# Interface substitutions in a minibinder against a GIY-YIG nuclease family protein

The target was a GIY-YIG nuclease family protein from Burkholderiaceae, possibly a single domain of the full protein. Its binding site combined hydrophobic and polar side chains on helices with neighboring loops, some rich in basic residues.

Target sequence: MKFDVYGSYPIPCIDDENGKRKIDRDGLKTLKKTIGSSADGLADCRGCYVFALKHGNKYTPWYIGQAAGGRTLNLLKESLHPKHKLEIYDEVVSENKGHPHLFLLPKLTKNGKFAGTVKKGSDKSLDFLEDWLIAVSFQKNRNLRNDKKTWFLKNLYVAGLFNAGPDEPAPASIQLRSTIF

Starting sequence of the 71-residue binder: NDDDDDVWDEEDLEEFYAAAKALFDFHMGQVREAEAKPLTEEQRKLVEGYRQYATDMFEDYVRFVEEERAQ

Predicted starting complex, target first:
Amino acid sequence: MKFDVYGSYPIPCIDDENGKRKIDRDGLKTLKKTIGSSADGLADCRGCYVFALKHGNKYTPWYIGQAAGGRTLNLLKESLHPKHKLEIYDEVVSENKGHPHLFLLPKLTKNGKFAGTVKKGSDKSLDFLEDWLIAVSFQKNRNLRNDKKTWFLKNLYVAGLFNAGPDEPAPASIQLRSTIF
Amino acid sequence: NDDDDDVWDEEDLEEFYAAAKALFDFHMGQVREAEAKPLTEEQRKLVEGYRQYATDMFEDYVRFVEEERAQ
């Protein structure tokens, strides 16, 4: 199983009537066009995505998701879904510094093309990539918005039991990255 | 490439198992670090819940590999 990485794509922001930052919904038309023209099939494929804030030269991950098809949409539509994902993104940008960016991680076929959405069910490789990205991203950001899959880690952290992600390379994360990418 | 790209060969399964094991080891490292401290009863329950979550995830991935090999 193989994945590629596209991005980062800056996500446009605008101020609301109270001066709070939110995602610029009208600006998303240009973003979607940019993604669609980055590579043939990228927008319509299955994969994972990472929503991050960029501050200076560093990214902080804030939300991880997948788009397999079946019960979800394709990679572009799911990652920028107006009712769930953009609302999470709004909350993040209103409360934190940094500019929002999107990374797309399309699944590759054995021929190196983007894998289309599944007709039925799910894709185990996407479930795994999502689990891995959440584990790694939580090391960088204890406030990761993936509430259900980080609940144990957050509760241990609050109790002073969870070790903060150090700057040292994590051997398991390095091996995981080299096995998938 | 639409129909057979979801088929897992032995190299794919070996790589996937190694990746799943590495993720499990990462989680168990967090569990071990937490257990190195005196724990209240409530904290002990949280650590045990986390251990079980990580174990269930790994066992699910191992089961997937075994099922793919049996096909």
């Amino acid at each position: 199983m193989k994945f590629d990485v596209y991005g980062s794509y800056p996500i446009p922001c605008i101020d609301d009537e109270n001066g709070k930052r939110k995602i610029d919904r009208d600006g998303l038309k240009t973003l979607k066009k940019t993604i669609g023209s980055s590579a043939d099939g990228l927008a319509d494929c299955r994969g994972c995505y990472v929503f991050a804030l960029k501050h200076g030269n560093k990214y902080t991950p804030w939300y991880i998701g997948q788009a397999a098809g079946g019960r979800t949409l394709n990679l572009l539509k799911e990652s920028l879904h107006p009712k769930h994902k953009l609302e999470i993104y709004d909350e993040v940008v209103s409360e934190n510094k940094g500019h929002p960016h999107l990374f797309l991680l399309p699944k590759l076929t054995k021929n190196g093309k983007f894998a289309g959405t599944v007709k039925k069910g799910s894709d185990k490789s996407l479930d795994f990539l999502e689990d891995w990205l959440i584990a790694v991203s939580f090391q960088k950001n204890r406030n990761l918005r993936n509430d259900k899959k980080t609940w144990f880690l957050k509760n241990l952290y609050v109790a002073g039991l969870f070790n903060a992600g150090p700057d040292e390379p994590a051997p398991a994360s390095i091996q995981l990255r080299s096995t998938i990418f | 490439n639409d129909d057979d790209d979801d088929v897992w060969d032995e190299e794919d399964l070996e790589e996937f198992y190694a990746a799943a094991k590495a993720l499990f080891d990462f989680h168990m490292g967090q569990v071990r670090e937490a257990e190195a401290k005196p724990l209240t009863e409530e904290q002990r329950k949280l650590v045990e819940g986390y251990r079980q979550y990580a174990t269930d995830m790994f066992e699910d991935y191992v089961r997937f590999v075994e099922e793919e090999r049996a096909q």

The binder consisted of an acidic N-terminal loop and two helices. The loop lay near target Arg46 and Lys110, while the helices covered a surface extending from target Lys124 and Phe128 to Phe152, Leu156 and Leu161. All structures and binding effects described here were computed rather than measured. Each round was compared with the parent sequence, meaning the best design up to that point.

## 1. Phenylalanine 26

Changing binder phenylalanine 26 to tyrosine left predicted binding essentially unchanged. Phe26 had rested against target Ala135 and Gln139. Tyrosine added a hydrogen bond to Gln139 but gave up the packing on Ala135, and these effects may have offset each other. The parent sequence was retained.

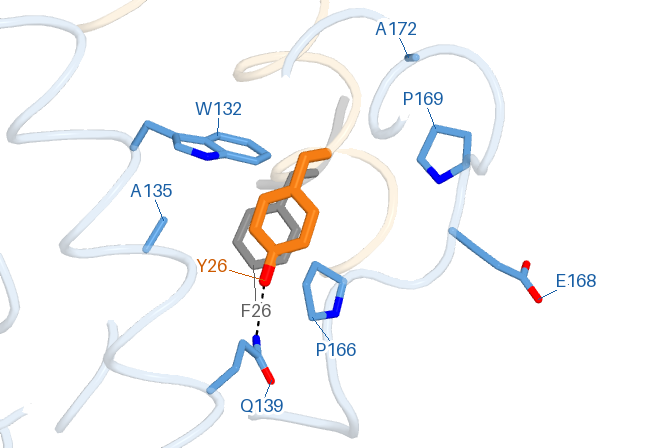
Binder phenylalanine 26 to tyrosine near target Ala135 and Gln139, with the old side chain in gray, the new one in orange and target residues in blue. Only one of the repeated predictions is pictured each time, with dashes for its possible hydrogen bonds; some don't hold up in repeat predictions, and the text doesn't count them.

## 2. Leucine 23

The substitution of binder leucine 23 to valine was strongly disfavored by the calculation and was discarded. Leu23 had contacted target Phe128, Asp131 and Leu176, whereas valine met Phe128 and Leu156 in a shifted pose. Binder Glu15 gained a hydrogen bond to the backbone of target Met1, but binder Phe26 lost its packing against target Ala135 and Gln139. The shorter, β-branched side chain probably fitted this central position poorly.

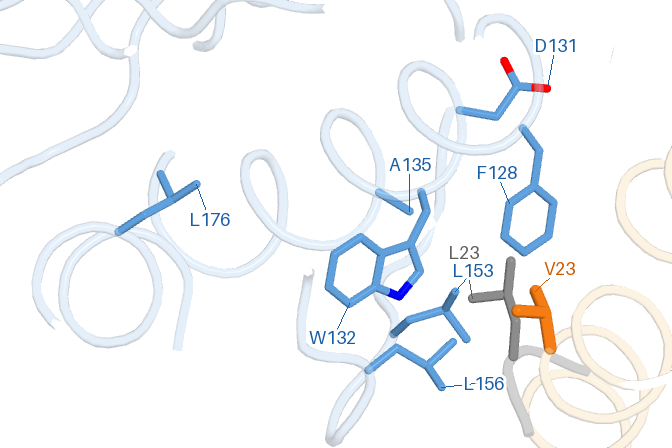
Binder leucine 23 to valine, with target Phe128, Asp131, Leu156 and Leu176.

## 3. Leucine 23, leucine 46, glycine 49 and tyrosine 53

A binder combining leucine 23 to isoleucine, leucine 46 to tyrosine, glycine 49 to serine and tyrosine 53 to arginine was predicted to bind far more weakly. It could not be placed reliably on the target and was dropped. In the parent sequence, Leu23 had met target Phe128, Leu46 had lain against target Trp151 and Asn155, and Tyr53 had covered target Phe152, which binder Gly49 only grazed. Altered shape and added charge at these largely hydrophobic contacts may have been responsible, but no substitution was isolated.

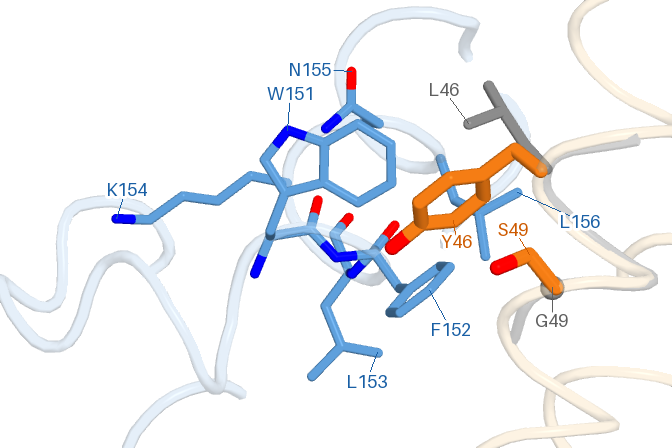
Binder leucine 46 to tyrosine and glycine 49 to serine, superimposed on the parent pose near target Trp151, Phe152 and Asn155.

## 4. Asparagine 1, glutamine 43, aspartate 60 and phenylalanine 64

Together, the binder substitutions asparagine 1 to aspartate, glutamine 43 to asparagine, aspartate 60 to lysine and phenylalanine 64 to lysine were predicted to destabilize the complex greatly. No dependable pose emerged, and the parent sequence stood. Binder Asn1 had made little contact, while Gln43 had hydrogen-bonded to the backbone of target Ala159. Target Lys124 had formed a salt bridge with binder Asp60 and packed against binder Phe64. Lysines at those positions could have repelled it, although their share of the effect was not separable.

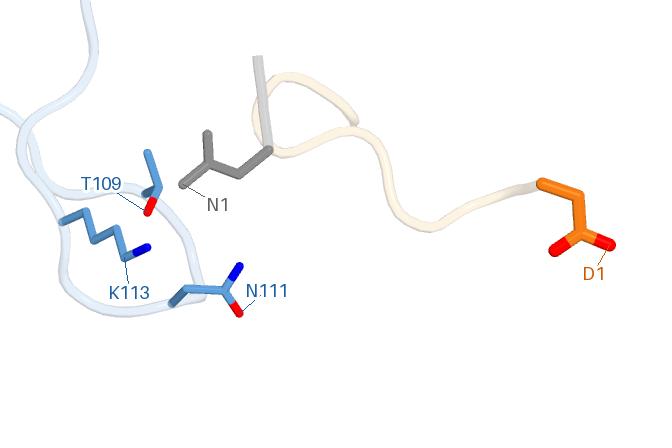
Binder asparagine 1 to aspartate, overlaid on the parent pose beside target Thr109, Asn111 and Lys113.

## 5. Leucine 23 and phenylalanine 64

Pairing leucine 23 to valine with phenylalanine 64 to leucine gave a binder that the calculation strongly disfavored. Its position on the target was uncertain, and it was not kept. Val23 alone had been very costly in round 2 and could have accounted for this result. The effect of removing the aromatic ring beside target Lys124 therefore remained unresolved.

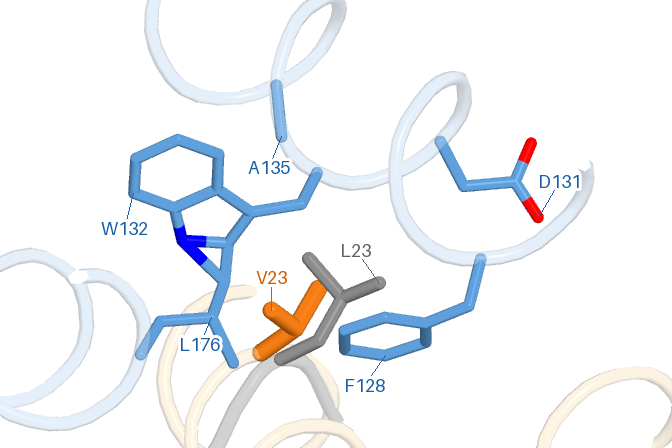
Binder leucine 23 to valine, placed on the parent pose among target Phe128, Asp131 and Leu176.

## 6. Valine 47

With valine 47 changed to asparagine, the binder was predicted to bind more weakly, so valine was retained. Val47 had only brushed target Leu156 and Leu161, and asparagine stayed marginally in touch with Leu156. Elsewhere, hydrogen bonds were lost from binder Glu33 to target Asn163 and from binder Tyr61 to the target backbone at Asp127 and Phe128. A polar amide beside these leucines may have disturbed the seating of the helices.

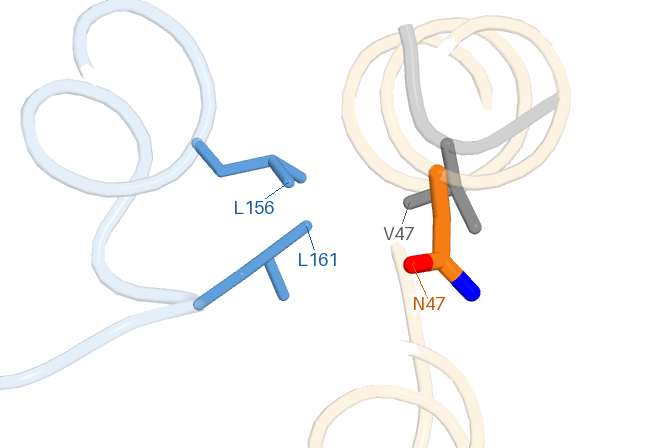
Binder valine 47 to asparagine beside target Leu156 and Leu161.

## 7. Aspartate 12

Binder aspartate 12 to alanine was approximately neutral in the calculation and was not adopted. Alanine gave up a salt bridge with target Lys110 and a hydrogen bond to the backbone of target Met1, and binder Leu23 lost contact with target Leu176. Meanwhile, binder Gln30 gained a hydrogen bond to the backbone of target Asn163, and binder Leu46 reached target Leu156. The aspartate's contacts thus appeared either minor or readily compensated.

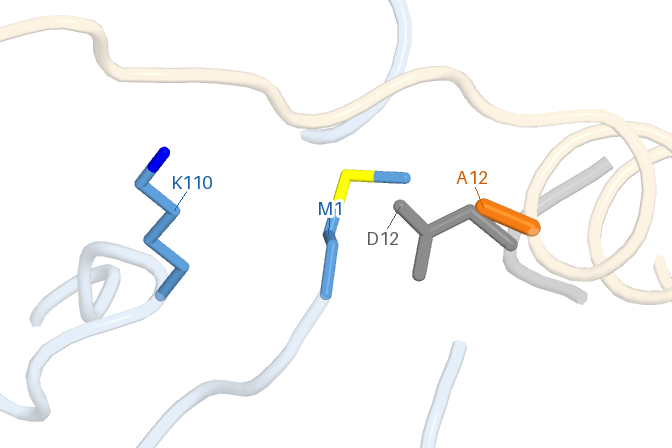
Binder aspartate 12 to alanine, with target Met1 and Lys110.

## 8. Aspartate 6, valine 7, aspartate 12 and tyrosine 50

This round changed binder aspartate 6 to asparagine, valine 7 to threonine, aspartate 12 to glutamine and tyrosine 50 to arginine, and the variant was predicted to bind much more weakly. It lacked a well-defined pose and was set aside. Binder Asp6 and Asp12 had formed salt bridges with target Arg46 and Lys110, respectively, while binder Val7 was peripheral. Binder Tyr50 had packed against target Phe152, Leu153 and Leu156. Placing a charge on that nonpolar patch and removing acidic partners from the basic residues were both plausible causes.

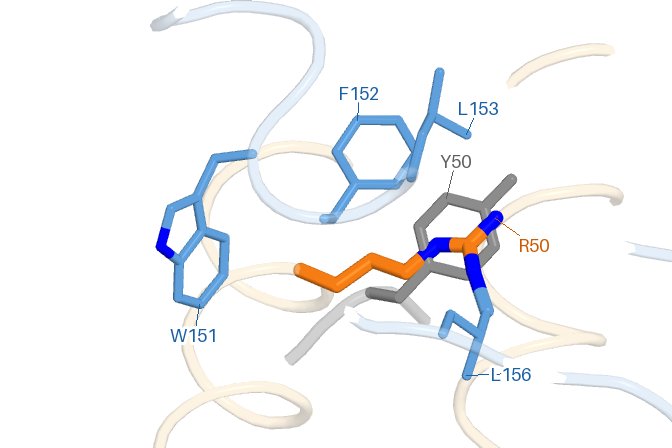
Binder tyrosine 50 to arginine near target Phe152, Leu153 and Leu156.

## 9. Phenylalanine 16, alanine 19, leucine 23 and glycine 49

The binder substitutions phenylalanine 16 to asparagine, alanine 19 to serine, leucine 23 to isoleucine and glycine 49 to glutamate were jointly predicted to destabilize the complex severely. No trustworthy arrangement was obtained, and none was carried forward. Binder Phe16, Ala19 and Leu23 had all contacted target Phe128, whereas binder Gly49 lay at the edge of target Phe152. Making the surroundings of Phe128 more polar probably contributed, though the individual effects were unknown.

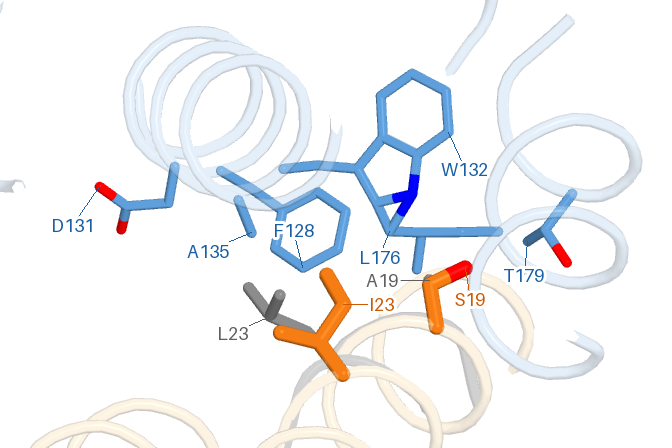
Binder leucine 23 to isoleucine and alanine 19 to serine, superimposed on the parent pose with target Phe128, Leu176 and Thr179.

## 10. Glutamate 15

Changing binder glutamate 15 to alanine was disfavored by the calculation, and the parent sequence was kept. Both side chains made only glancing contact with target Thr179. Farther away, binder Leu23 lost its packing on target Leu176, and binder Glu33 and Lys37 lost hydrogen bonds to target Asn163 and the Gly160 backbone, respectively. The contacts at position 15 itself did not explain the result.

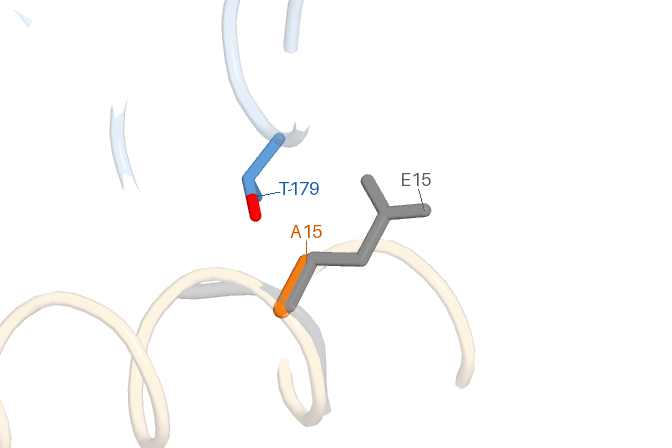
Binder glutamate 15 to alanine beside target Thr179.

## 11. Tyrosine 61

The binder carrying tyrosine 61 to tryptophan was predicted to bind far more weakly and was rejected. Tyr61 had packed against target Lys124 and Phe128 while hydrogen-bonding to Asp131 and the backbone of Asp127 and Phe128. The variant could not be positioned with confidence. Tryptophan is bulkier and lacks the phenolic hydroxyl, so it probably could not reproduce this combination of fit and polar bonding.

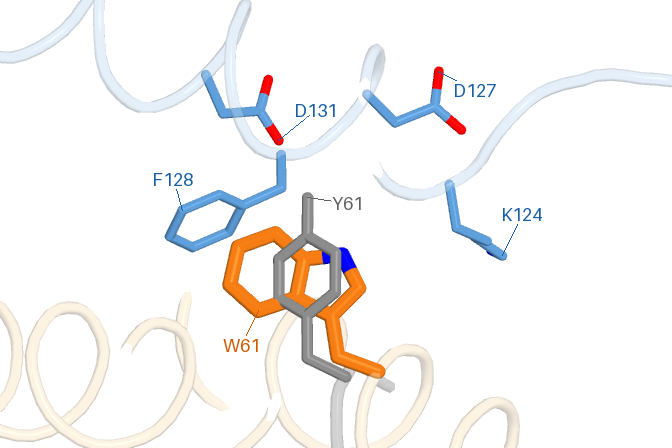
Binder tyrosine 61 to tryptophan, with target Lys124, Asp127, Phe128 and Asp131.

## 12. Alanine 20 and phenylalanine 26

Binder alanine 20 to valine, combined with phenylalanine 26 to tyrosine, was predicted to stabilize the complex, and this variant became the parent sequence. Valine packed against target Phe128, which alanine had scarcely reached. Tyr26 hydrogen-bonded to target Gln139 and this time preserved the contact with Ala135. Packing was lost between binder Leu23 and target Leu176, and between binder Leu46 and target Trp151. Because Tyr26 alone had been neutral, the gain probably depended on Val20 filling space beside Phe128, either independently or together with the tyrosine.

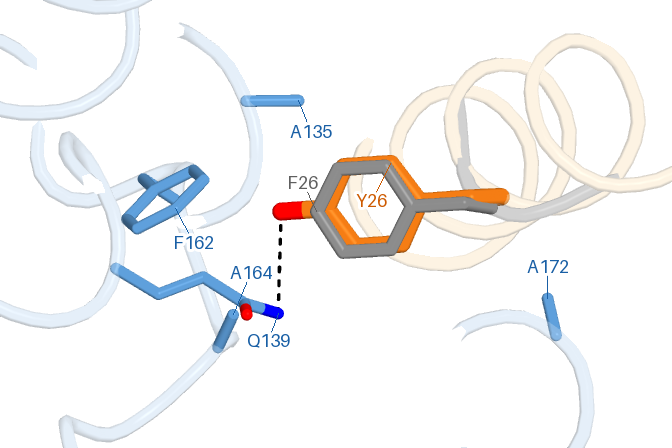
Binder phenylalanine 26 to tyrosine near target Ala135, Gln139 and Phe162.

## 13. Aspartate 5

After the substitution of aspartate 5 to proline, the binder was predicted to bind more tightly, and Pro5 was carried forward. In the parent sequence, Asp5 had formed a salt bridge with target Arg46 and rested on Thr109 and Ala115. Proline packed against all of these, and its backbone hydrogen-bonded to target Lys107. Binder Asp3 also gained hydrogen bonds to target Thr109 and the backbone of Lys110 and Asn111. By restricting the backbone, proline may have held the loop in a shape worth more than the lost salt bridge.

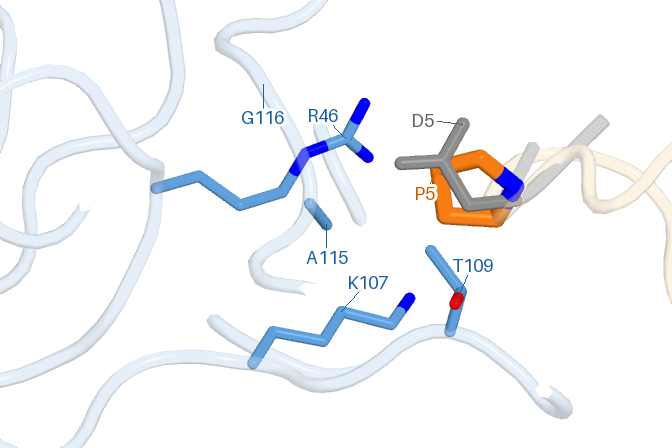
Binder aspartate 5 to proline among target Arg46, Lys107, Thr109 and Ala115.

## 14. Glutamate 15

Binder glutamate 15 to serine was neither appreciably favored nor disfavored by the calculation, leaving the parent sequence unchanged. Glutamate had only skimmed target Met1, and serine made no persistent contact. This was consistent with a peripheral position, but did not explain why alanine had been disfavored in the earlier background.

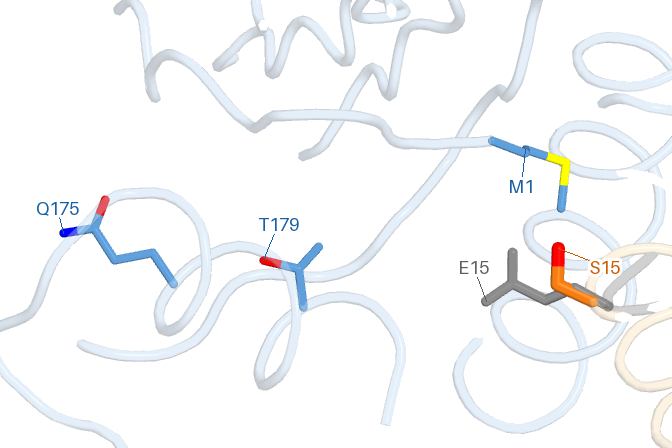
Binder glutamate 15 to serine, with target Met1, Gln175 and Thr179.

## 15. Aspartate 3, alanine 19, tyrosine 53 and phenylalanine 64

The combination of binder aspartate 3 to serine, alanine 19 to asparagine, tyrosine 53 to isoleucine and phenylalanine 64 to asparagine was heavily disfavored by the calculation. It yielded no reliable model of the complex and was discarded. Binder Asp3 had hydrogen-bonded to the target loop from Thr109 to Asn111, while Ala19, Tyr53 and Phe64 had packed on target Phe128, Phe152 and Lys124, respectively. With so much of the interface altered, the loss could not be assigned to one position.

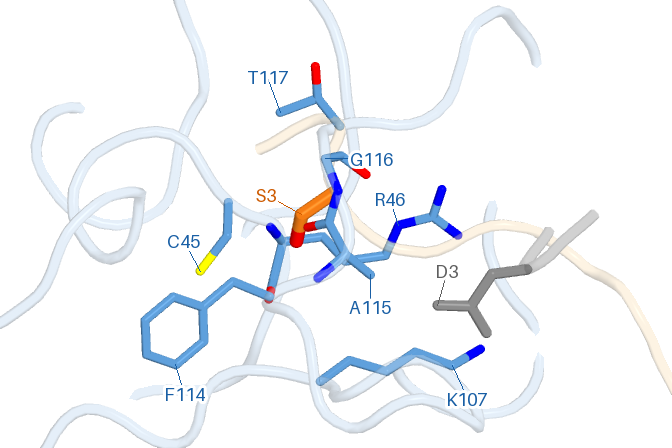
Binder aspartate 3 to serine, overlaid on the parent pose with target Arg46, Lys107 and Ala115.

## 16. Aspartate 3 and alanine 34

Changing binder aspartate 3 to glycine and alanine 34 to glycine was predicted to destabilize the complex greatly, and neither substitution was kept. The variant's binding geometry was uncertain. Gly3 lacked the carboxylate that had engaged the target loop around Thr109, whereas binder Ala34 had only lightly touched target Leu161. Glycine also increases flexibility and tends to weaken helices, so either substitution could have contributed.

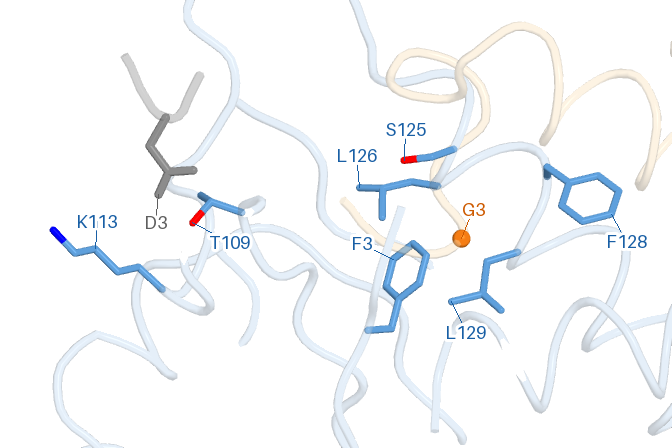
Binder aspartate 3 to glycine, placed on the parent pose with target Thr109, Lys113 and Ser125.

## 17. Aspartate 9, alanine 22, histidine 27 and tyrosine 50

A binder with aspartate 9 to threonine, alanine 22 to glycine, histidine 27 to tyrosine and tyrosine 50 to phenylalanine was favored by the calculation and became the parent sequence. Tyr27 packed against target Ala135, which histidine had hardly touched. Phe50 preserved the contacts with target Phe152, Leu153 and Leu156, suggesting that the hydroxyl was dispensable, and binder Leu46 gained packing on target Phe152. Thr9 gave up the salt bridge with target Lys110, and Gly22 just reached target Ala170. Better nonpolar packing may have explained the gain, but no single substitution could be credited.

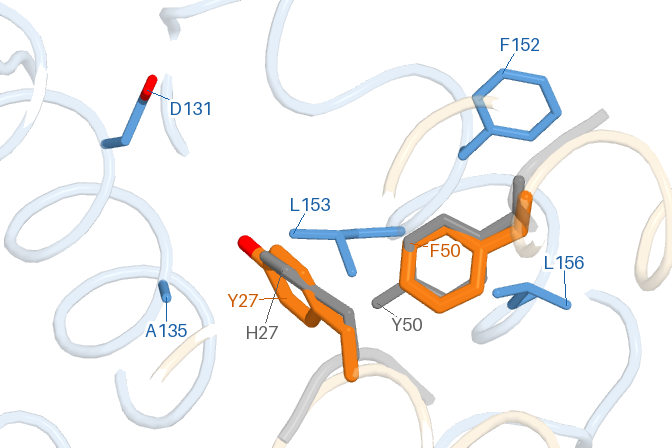
Binder tyrosine 50 to phenylalanine and histidine 27 to tyrosine, with target Ala135, Phe152, Leu153 and Leu156.

## Final design and interface preferences

The best design overall came from round 17: NDDDPDVWTEEDLEEFYAAVKGLFDYYMGQVREAEAKPLTEEQRKLVEGFRQYATDMFEDYVRFVEEERAQ

It carried Val20 and Tyr26 from round 12, Pro5 from round 13, and Thr9, Gly22, Tyr27 and Phe50 from round 17. Its interface was modelled with confidence, and it was predicted to bind far more tightly than the starting design.

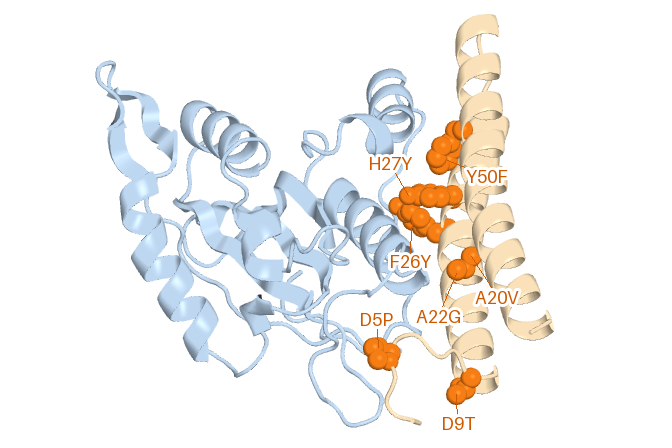
The whole final complex, with the target in pale blue, the binder in pale orange and side chains that differ from the start as orange spheres.

The predictions favored a hydrophobic cluster around target Phe128, supplied by binder Phe16, Ala19, Val20 and Leu23, with binder Tyr61 adding both packing and hydrogen bonds. On the target patch around Phe152 and Leu156, they favored leucine at binder position 46 and aromatic rings at 50 and 53. Tyrosines at binder positions 26 and 27 were accommodated beside target Gln139 and Ala135, and binder Phe64 remained against target Lys124. In the binder's N-terminal loop, the favored arrangement had Pro5, with Asp3 hydrogen-bonded to target Thr109 and Asn111 and Asp6 paired with target Arg46. Salt bridges to target Lys110 appeared dispensable.

Single substitutions argued against valine at binder position 23, tryptophan at 61, asparagine at 47 and, for unclear reasons, alanine at 15. Less certainly, because the evidence came from combined substitutions, the predictions favored keeping the aspartate at binder position 3, avoiding new polar or charged side chains against target Phe128 and Phe152, and keeping positive charge away from target Lys124.